Nanobody variants against an Hpt domain protein

The starting design is a 121-residue nanobody that sits against a largely helical face of its target, an Hpt domain-containing protein from Eubacteriales.

Target sequence: MDKEVFLALLEDSGVNISQALGRFMGNEALFLSFIGKLPEKLQFEPILQALEQEDEEEFYMRVHGLKGMAGNLSIESIHDCAQAILVEFRASKFQNKKKLLSLVEEARRESESLSDLIQQYQKEEKA

Starting design: QGQLVESGGGLVQPGGSLRLSCADAGDFFSEYSMAWYRQAPGKERELVARIFWDGTTIYADFVKGRFTISRDNAKSTLYLQMNSLKPEDTAMYYCARDEGPSSSYGPDLYWGQGTRVTVSA

Backbone model:
Amino acid sequence: MDKEVFLALLEDSGVNISQALGRFMGNEALFLSFIGKLPEKLQFEPILQALEQEDEEEFYMRVHGLKGMAGNLSIESIHDCAQAILVEFRASKFQNKKKLLSLVEEARRESESLSDLIQQYQKEEKA
Amino acid sequence: QGQLVESGGGLVQPGGSLRLSCADAGDFFSEYSMAWYRQAPGKERELVARIFWDGTTIYADFVKGRFTISRDNAKSTLYLQMNSLKPEDTAMYYCARDEGPSSSYGPDLYWGQGTRVTVSA
Repeated sequence: MDKEVFLALLEDSGVNISQALGRFMGNEALFLSFIGKLPEKLQFEPILQALEQEDEEEFYMRVHGLKGMAGNLSIESIHDCAQAILVEFRASKFQNKKKLLSLVEEARRESESLSDLIQQYQKEEKA
Repeated sequence: QGQLVESGGGLVQPGGSLRLSCADAGDFFSEYSMAWYRQAPGKERELVARIFWDGTTIYADFVKGRFTISRDNAKSTLYLQMNSLKPEDTAMYYCARDEGPSSSYGPDLYWGQGTRVTVSA
């Protein structure tokens, strides 16, 4: 797919392209370079492990990192998912693990959808 | 989230140098992008430089080549090395942590109190 279609699909997936370019001072190539690294960076196993082990510090650190990374790239869908996890965690810690897991799985689904799109674009660019 | 504390401002002659520091008392410094903004009297706050969590940097056109943003994750500290200072660089300089969008409008920045830089003969 060409770059303009990719940007439109990113926007459909919850990336605020206009805001992102503002953060990158109009450097679209740099923004796309960061986007291209996301499949490697969007790893949910550490978050799920921390939840299972009820490791408060690790869980909080990892979800905060997800929120920060998504926010810095204007990925509003993932940022909002991470924020919802943090709100629940601050309110009840691990007392409501079923709800925390549901929220983490929602964030994971959004991340996997985005990663698949990015990887499709990267594969077609190399072909 | 932790307080941001800037230091290193002061009065300097044109052509001089200053190094600004910003200490972040928070626990997640290494995971956020950090930035320096400035505000001259009667003007809006404007981005000077941004450094991403992986060390990648970007600069506003007016300061490129004269300033260097850097971070030390072990010390949770952001820096701005300012060389070849000009009178038009006179402003309050603010450290900011980009905490992401809260509702799809603009970055949700957490600000320090600022440190004043005055460049005059």

Of the binder's three variable loops, CDR1 lies along target Y60, M61, H64 and G65, CDR2 covers the hydrophobic patch of target F24, L30 and F34, and CDR3 reaches target Q19, R23 and H79. All structures and outcomes here are computed predictions rather than measurements, and real binding may differ.

Residues belong to the binder unless marked as the target's, and numbering is sequential along each chain, not an antibody scheme. Each trial is ranked against the baseline, the best design so far.

Trial 1. Problem: D98 forms a salt bridge with target R23, while S102, also in CDR3, has no steady contact. Are D98Y and S102D together good or bad for predicted binding? Solution: Bad, so the baseline stays. The variant cannot be placed reliably on the target. Losing the charge pair is a plausible cause, though the two substitutions cannot be separated.

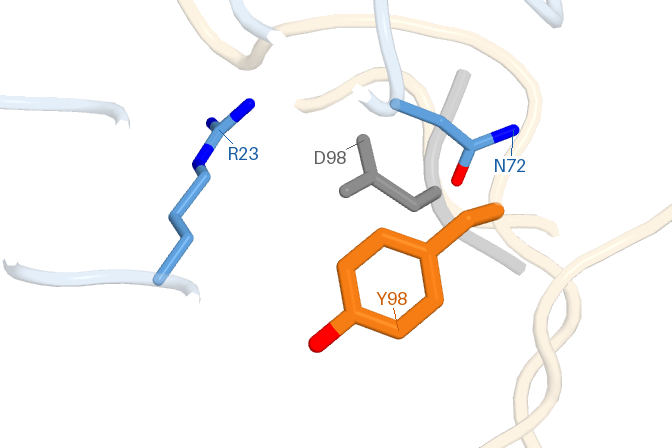
D98Y is shown with the old side chain in gray, the new one in orange, and target R23 and N72 in blue. Only one of the repeated predictions is pictured each time, with dashes for its possible hydrogen bonds; the text goes by what most predictions agree on, which may be fewer bonds.

Trial 2. Problem: S33 in CDR1 hydrogen-bonds to target N72, and F52 in CDR2 rests against target F24 and F34. Does the S33R, F52L variant gain or lose predicted affinity? Solution: It loses affinity and is set aside. Its position on the target is uncertain. Arginine may be too long for this site, or leucine may cover the aromatic patch less well.

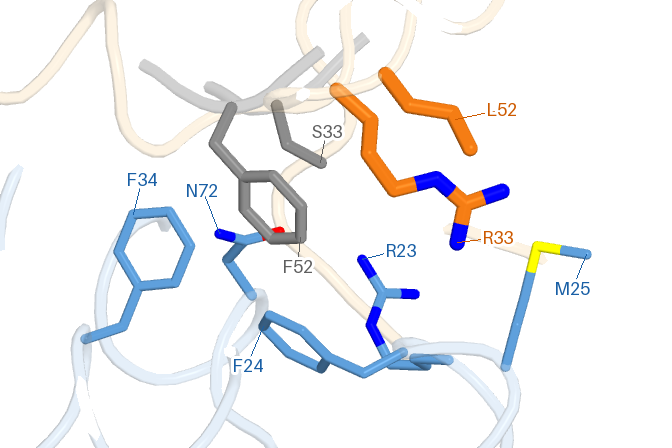
S33R and F52L are shown with target R23, F24, M25, F34 and N72.

Trial 3. Problem: F52S replaces the ring lying on target F24 and F34, and G100Y replaces a CDR3 glycine that grazes target R23, G71 and H79. Pick the word for the modelled binding: stronger or weaker? Solution: Weaker, and neither substitution is kept. No dependable arrangement emerges. Serine may leave the hydrophobic patch uncovered, and tyrosine may crowd CDR3.

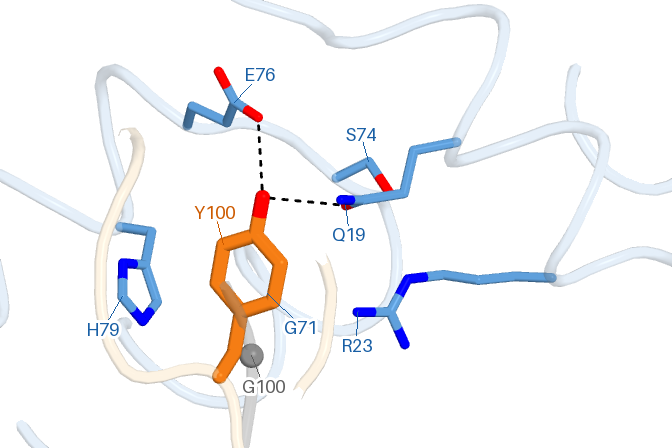
G100Y is shown among target residues including R23, G71 and H79.

Trial 4. Problem: S104 in CDR3 only brushes target Q19. What consequence is S104P expected to have for binding? Solution: Essentially none, and the baseline stands. Proline makes no lasting contact, and E31 stops packing against target G65. This peripheral position apparently tolerates a stiffer residue without benefiting from it.

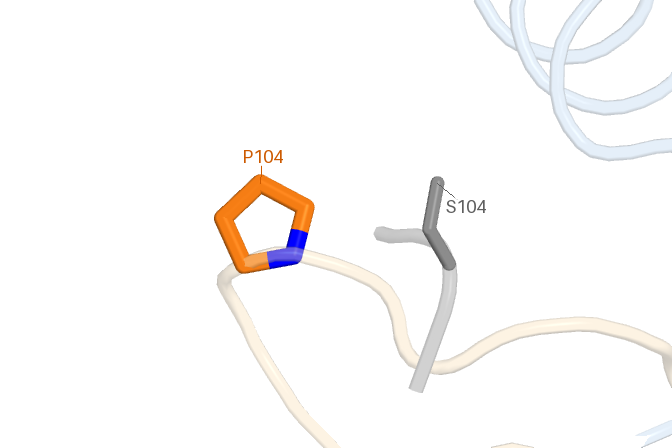
S104P is shown with the old binder laid onto the new pose and no target residue near enough to draw.

Trial 5. Problem: S33 hydrogen-bonds to target N72, and P107 in CDR3 skims target Q19 and R23. Good or bad for predicted binding: S33A with P107I? Solution: Good, by a large margin, and both enter the baseline. A33 packs against target N72 and bonds to it through the backbone, while I107 lies against target Q19 and R23. D98 gains side-chain and backbone hydrogen bonds to target N72, and the E99 backbone bonds to target H79. Alanine may allow closer seating while isoleucine adds nonpolar surface, but this trial cannot divide the credit.

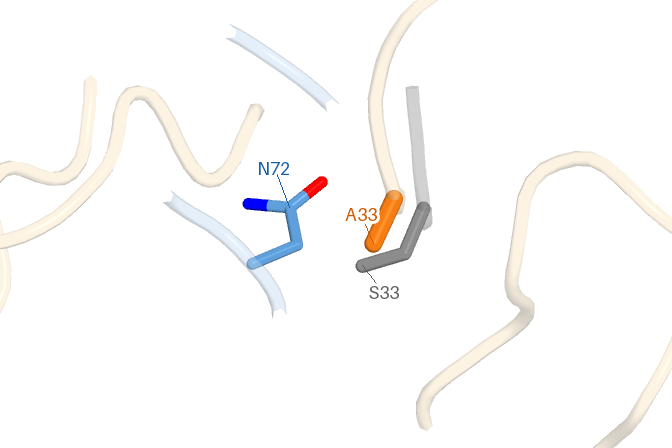
S33A is shown beside target N72.

Trial 6. Problem: E31 in CDR1 rests on target G65. Does the E31D variant gain or lose predicted affinity? Solution: Neither; it is about unchanged, so E31 remains. The shorter aspartate hydrogen-bonds to target H64, but Y32 loses its packing on target G68 and E99 its backbone bond to target H79. The gain and losses may cancel.

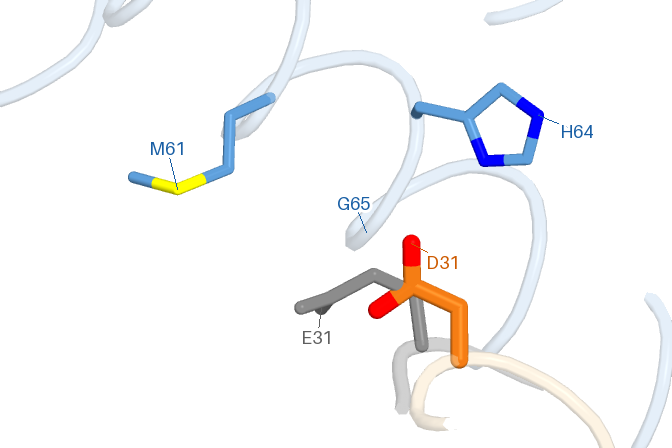
E31D is shown with target M61, H64 and G65.

Trial 7. Problem: A33 packs and bonds with target N72, and T56 in CDR2 sits on target L30 and F34. With A33V and T56N, is modelled binding stronger or weaker? Solution: Much weaker, and the baseline holds. Without a trustworthy pose, the reasons are tentative: branched valine may crowd target N72, and polar asparagine may suit the hydrophobic patch poorly.

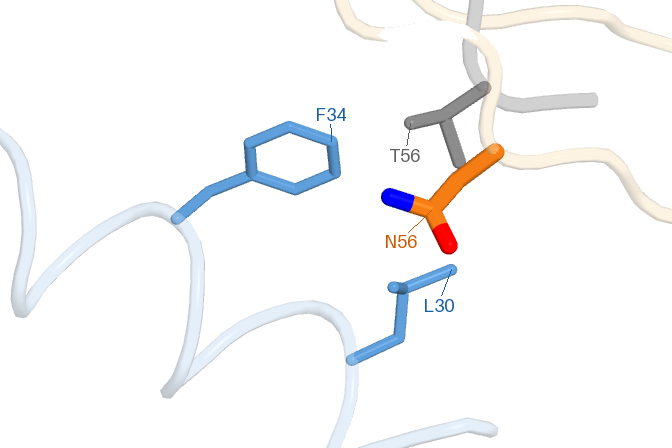
T56N is shown with target L30 and F34.

Trial 8. Problem: T56 contacts target L30 and F34, while P101 in CDR3 lies against target G71, E76 and H79. What do T56I and P101Y do to predicted binding? Solution: It becomes far weaker, so both are dropped. I56 keeps the same partners, but Y101 retains only target H79. A33 loses its packing and D98 its side-chain bond at target N72, and E99 loses its bond to target H79. Added bulk at either position may unseat these contacts.

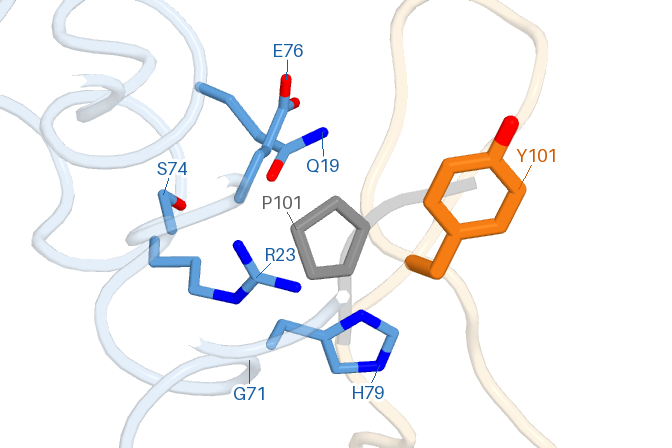
P101Y is shown among target residues including G71, E76 and H79.

Trial 9. Problem: Y59 in CDR2 grazes target M25, and D98 pairs with target R23 while hydrogen-bonding to target N72. Are Y59F and D98L good or bad for predicted binding? Solution: Bad; the baseline is retained. F59 has no steady partner, and L98 hardly reaches target R23 and N72. E31, Y32 and A33 lose packing, although the E31 backbone gains a bond to target N72 and D54 a salt bridge with target K37. The likelier cause is that leucine cannot replace aspartate's polar interactions, but it is not tested alone.

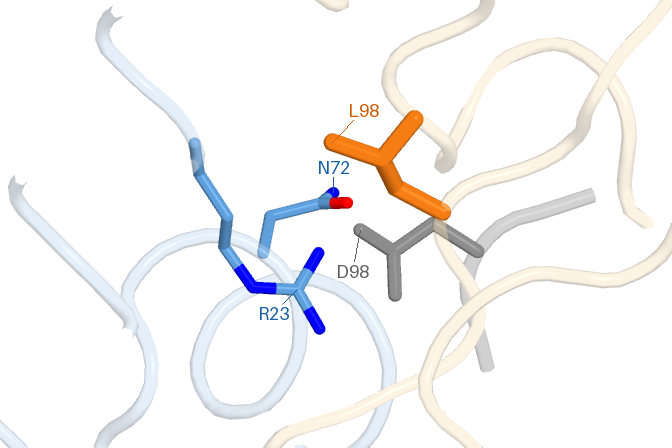
D98L is shown with target R23 and N72.

Trial 10. Problem: Y105 in CDR3 has no consistent contact with the target. Does the Y105G variant gain or lose predicted affinity? Solution: It gains a great deal and becomes the baseline. G105 just brushes target Q19, and E31 adds packing against target H64. These contacts do not explain so large a change; glycine may let the loop adopt a more favorable shape.

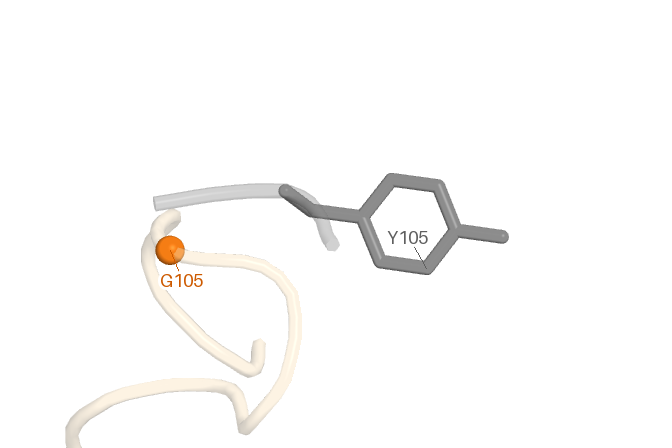
Y105G is shown with the old binder overlaid on the new pose and no target residue within drawing range.

Trial 11. Problem: E31 now lies against target M61, H64 and G65, and I107 against target Q19 and R23. Pick the word for predicted binding with E31D and I107P: stronger or weaker? Solution: Weaker, so neither is adopted. D31 packs and hydrogen-bonds with target H64, while P107 scarcely meets target Q19 and R23. Y32 loses packing on target K67 and G68, and E99 its bond to target H79. Since E31D alone is neutral on an earlier baseline, losing isoleucine's packing is the probable cause.

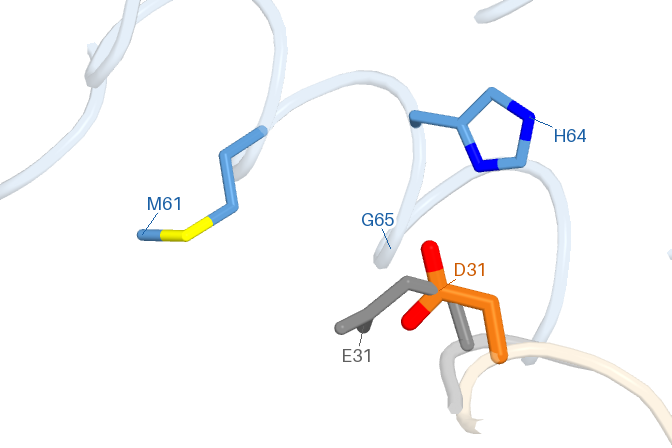
E31D is shown beside target M61, H64 and G65.

Trial 12. Problem: I58 in CDR2 touches target F24, M25 and L30. What consequence does I58V have for modelled binding? Solution: Practically none, and I58 stays. Valine, one carbon smaller, keeps target F24 and M25 but gives up target L30, suggesting that this particular contact is dispensable.

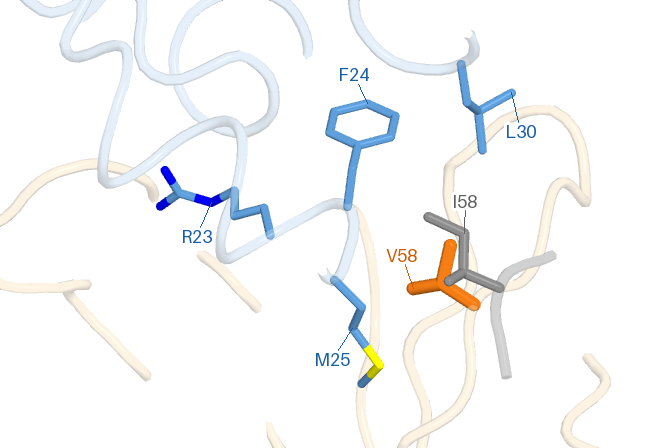
I58V is shown with target R23, F24, M25 and L30.

Trial 13. Problem: T56 rests on target L30 and F34. Good or bad for predicted binding: T56Y? Solution: Very bad, and threonine is kept. Tyrosine meets the same residues, while Y32 loses its packing on target K67. The contacts hardly account for the size of the drop, but the large ring may disturb how the binder sits.

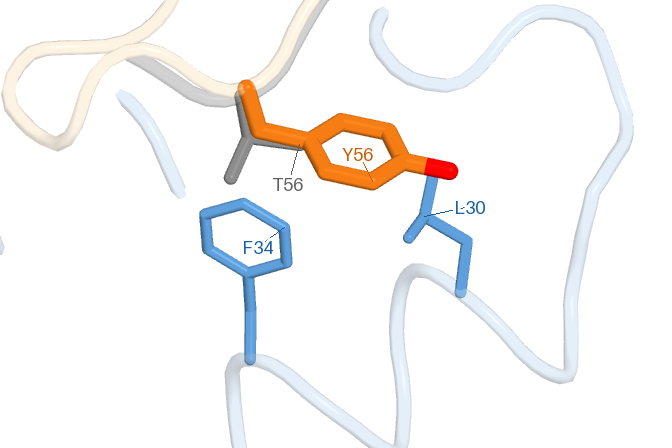
T56Y is shown with target L30 and F34.

Trial 14. Problem: D98 links target R23 and N72, and the backbone of its CDR3 neighbor E99 bonds to target H79. Does the D98N, E99W variant gain or lose predicted affinity? Solution: It loses heavily, leaving the baseline in place. N98 keeps a hydrogen bond to target N72 but has no salt bridge, and the W99 backbone bonds to target R23 instead. E31, Y32 and A33 lose contacts, though D54 pairs with target K37. Loss of charge would fit every substitution tried at position 98, but the bulky tryptophan may contribute.

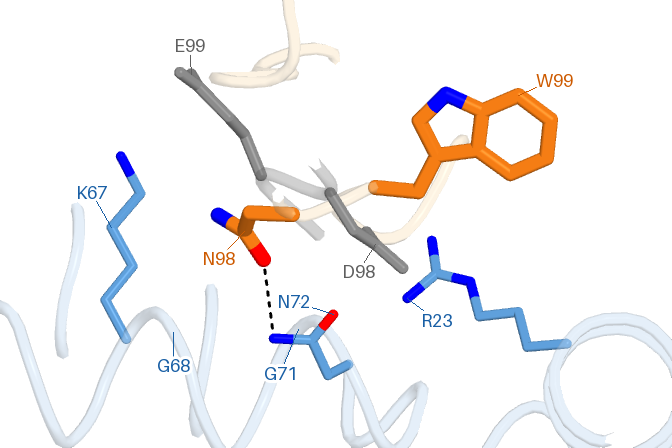
D98N and E99W are shown with target R23, K67, G68, G71 and N72.

Trial 15. Problem: Y59 lightly touches target M25, and P101 sits against target G71, E76 and H79. With Y59V and P101V, is expected binding stronger or weaker? Solution: Stronger, and both join the baseline. V59 still only grazes target M25. V101 packs against target E76 and H79 and adds a backbone hydrogen bond to the latter. Unlike proline, valine has a backbone NH to donate, which may explain the gain, although Y59V could share in it.

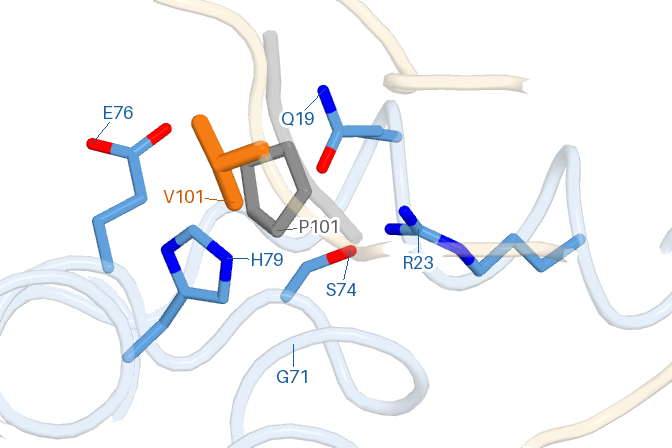
P101V is shown among target residues including G71, E76 and H79.

Trial 16. Problem: Y32 in CDR1 hydrogen-bonds to target H64 and lies across target H64, K67 and G68, while T56 meets target L30 and F34. How do Y32S and T56P affect predicted binding? Solution: It becomes much weaker, and both are discarded. S32 merely brushes target N72, P56 keeps only target F34, and E31 and A33 lose packing. Serine probably cannot replace the ring's broad surface, and proline may distort CDR2.

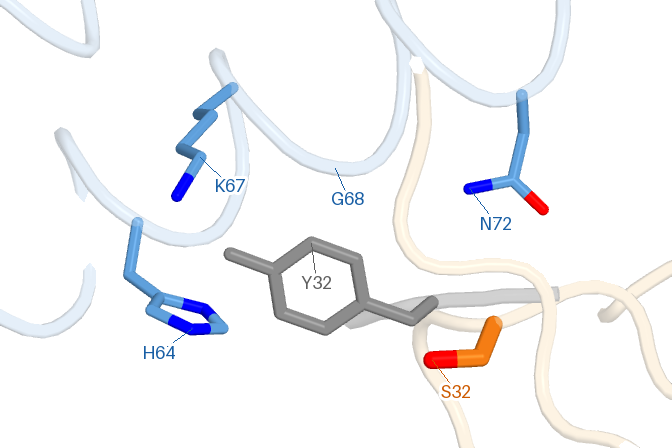
Y32S is shown with target H64, K67, G68 and N72.

Trial 17. Problem: F28 in CDR1 nestles against target Y60, M61 and H64, and I107 against target Q19 and R23. Are F28V and I107Q good or bad for predicted binding? Solution: Bad, so the baseline is unchanged. V28 no longer packs against target M61, nor Q107 against target Q19. A33 loses its hold on target N72 and R50 its packing on target R23, despite new packing by E31, W53 and A60. Reduced hydrophobic surface at either substituted position may be responsible.

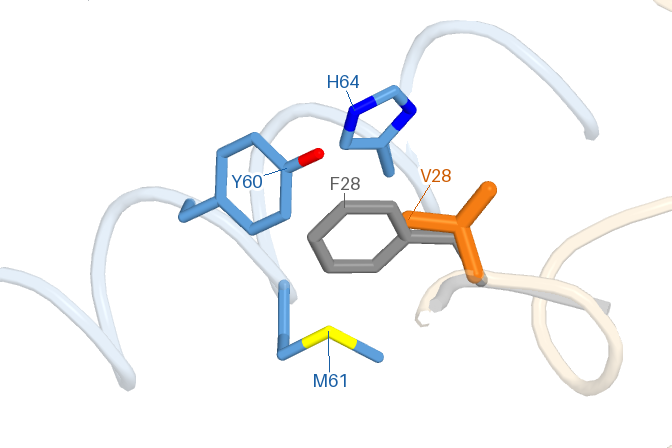
F28V is shown with target Y60, M61 and H64.

The best design overall comes from trial 15 and carries S33A, Y59V, P101V, Y105G and P107I. Its interface is confidently modelled, and its predicted binding is far better than that of the start.

Final design: QGQLVESGGGLVQPGGSLRLSCADAGDFFSEYAMAWYRQAPGKERELVARIFWDGTTIVADFVKGRFTISRDNAKSTLYLQMNSLKPEDTAMYYCARDEGVSSSGGIDLYWGQGTRVTVSA

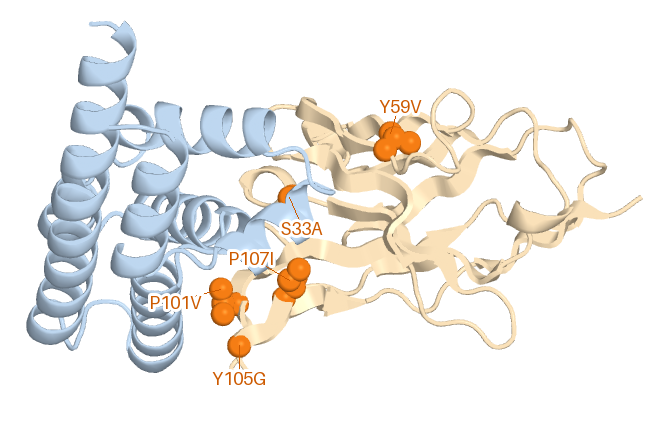
The whole final complex is shown with the target in pale blue, the binder in pale orange, and side chains that differ from the start as orange spheres.

Against this target, the predictions favor aromatic side chains at F28 and Y32, along the helix bearing target H64, and at F52, on target F24 and F34. W53, L47 and I58 extend the hydrophobic cover, with valine tolerated at position 58. They also favor a small residue at position 33 beside target N72, and an aspartate at 98 that engages both target R23 and N72. Further along CDR3, they prefer valine at 101 against target E76 and H79, glycine at 105, and isoleucine at 107 across target Q19 and R23.

The predictions disfavor removing the charge at 98, shrinking the aromatics at 28, 32 or 52, enlarging position 33, placing large rings at 99 through 101, or replacing the compact threonine at 56. Most of these preferences are inferred from paired substitutions; the benefit of Y105G and the cost of T56Y are each seen in isolation.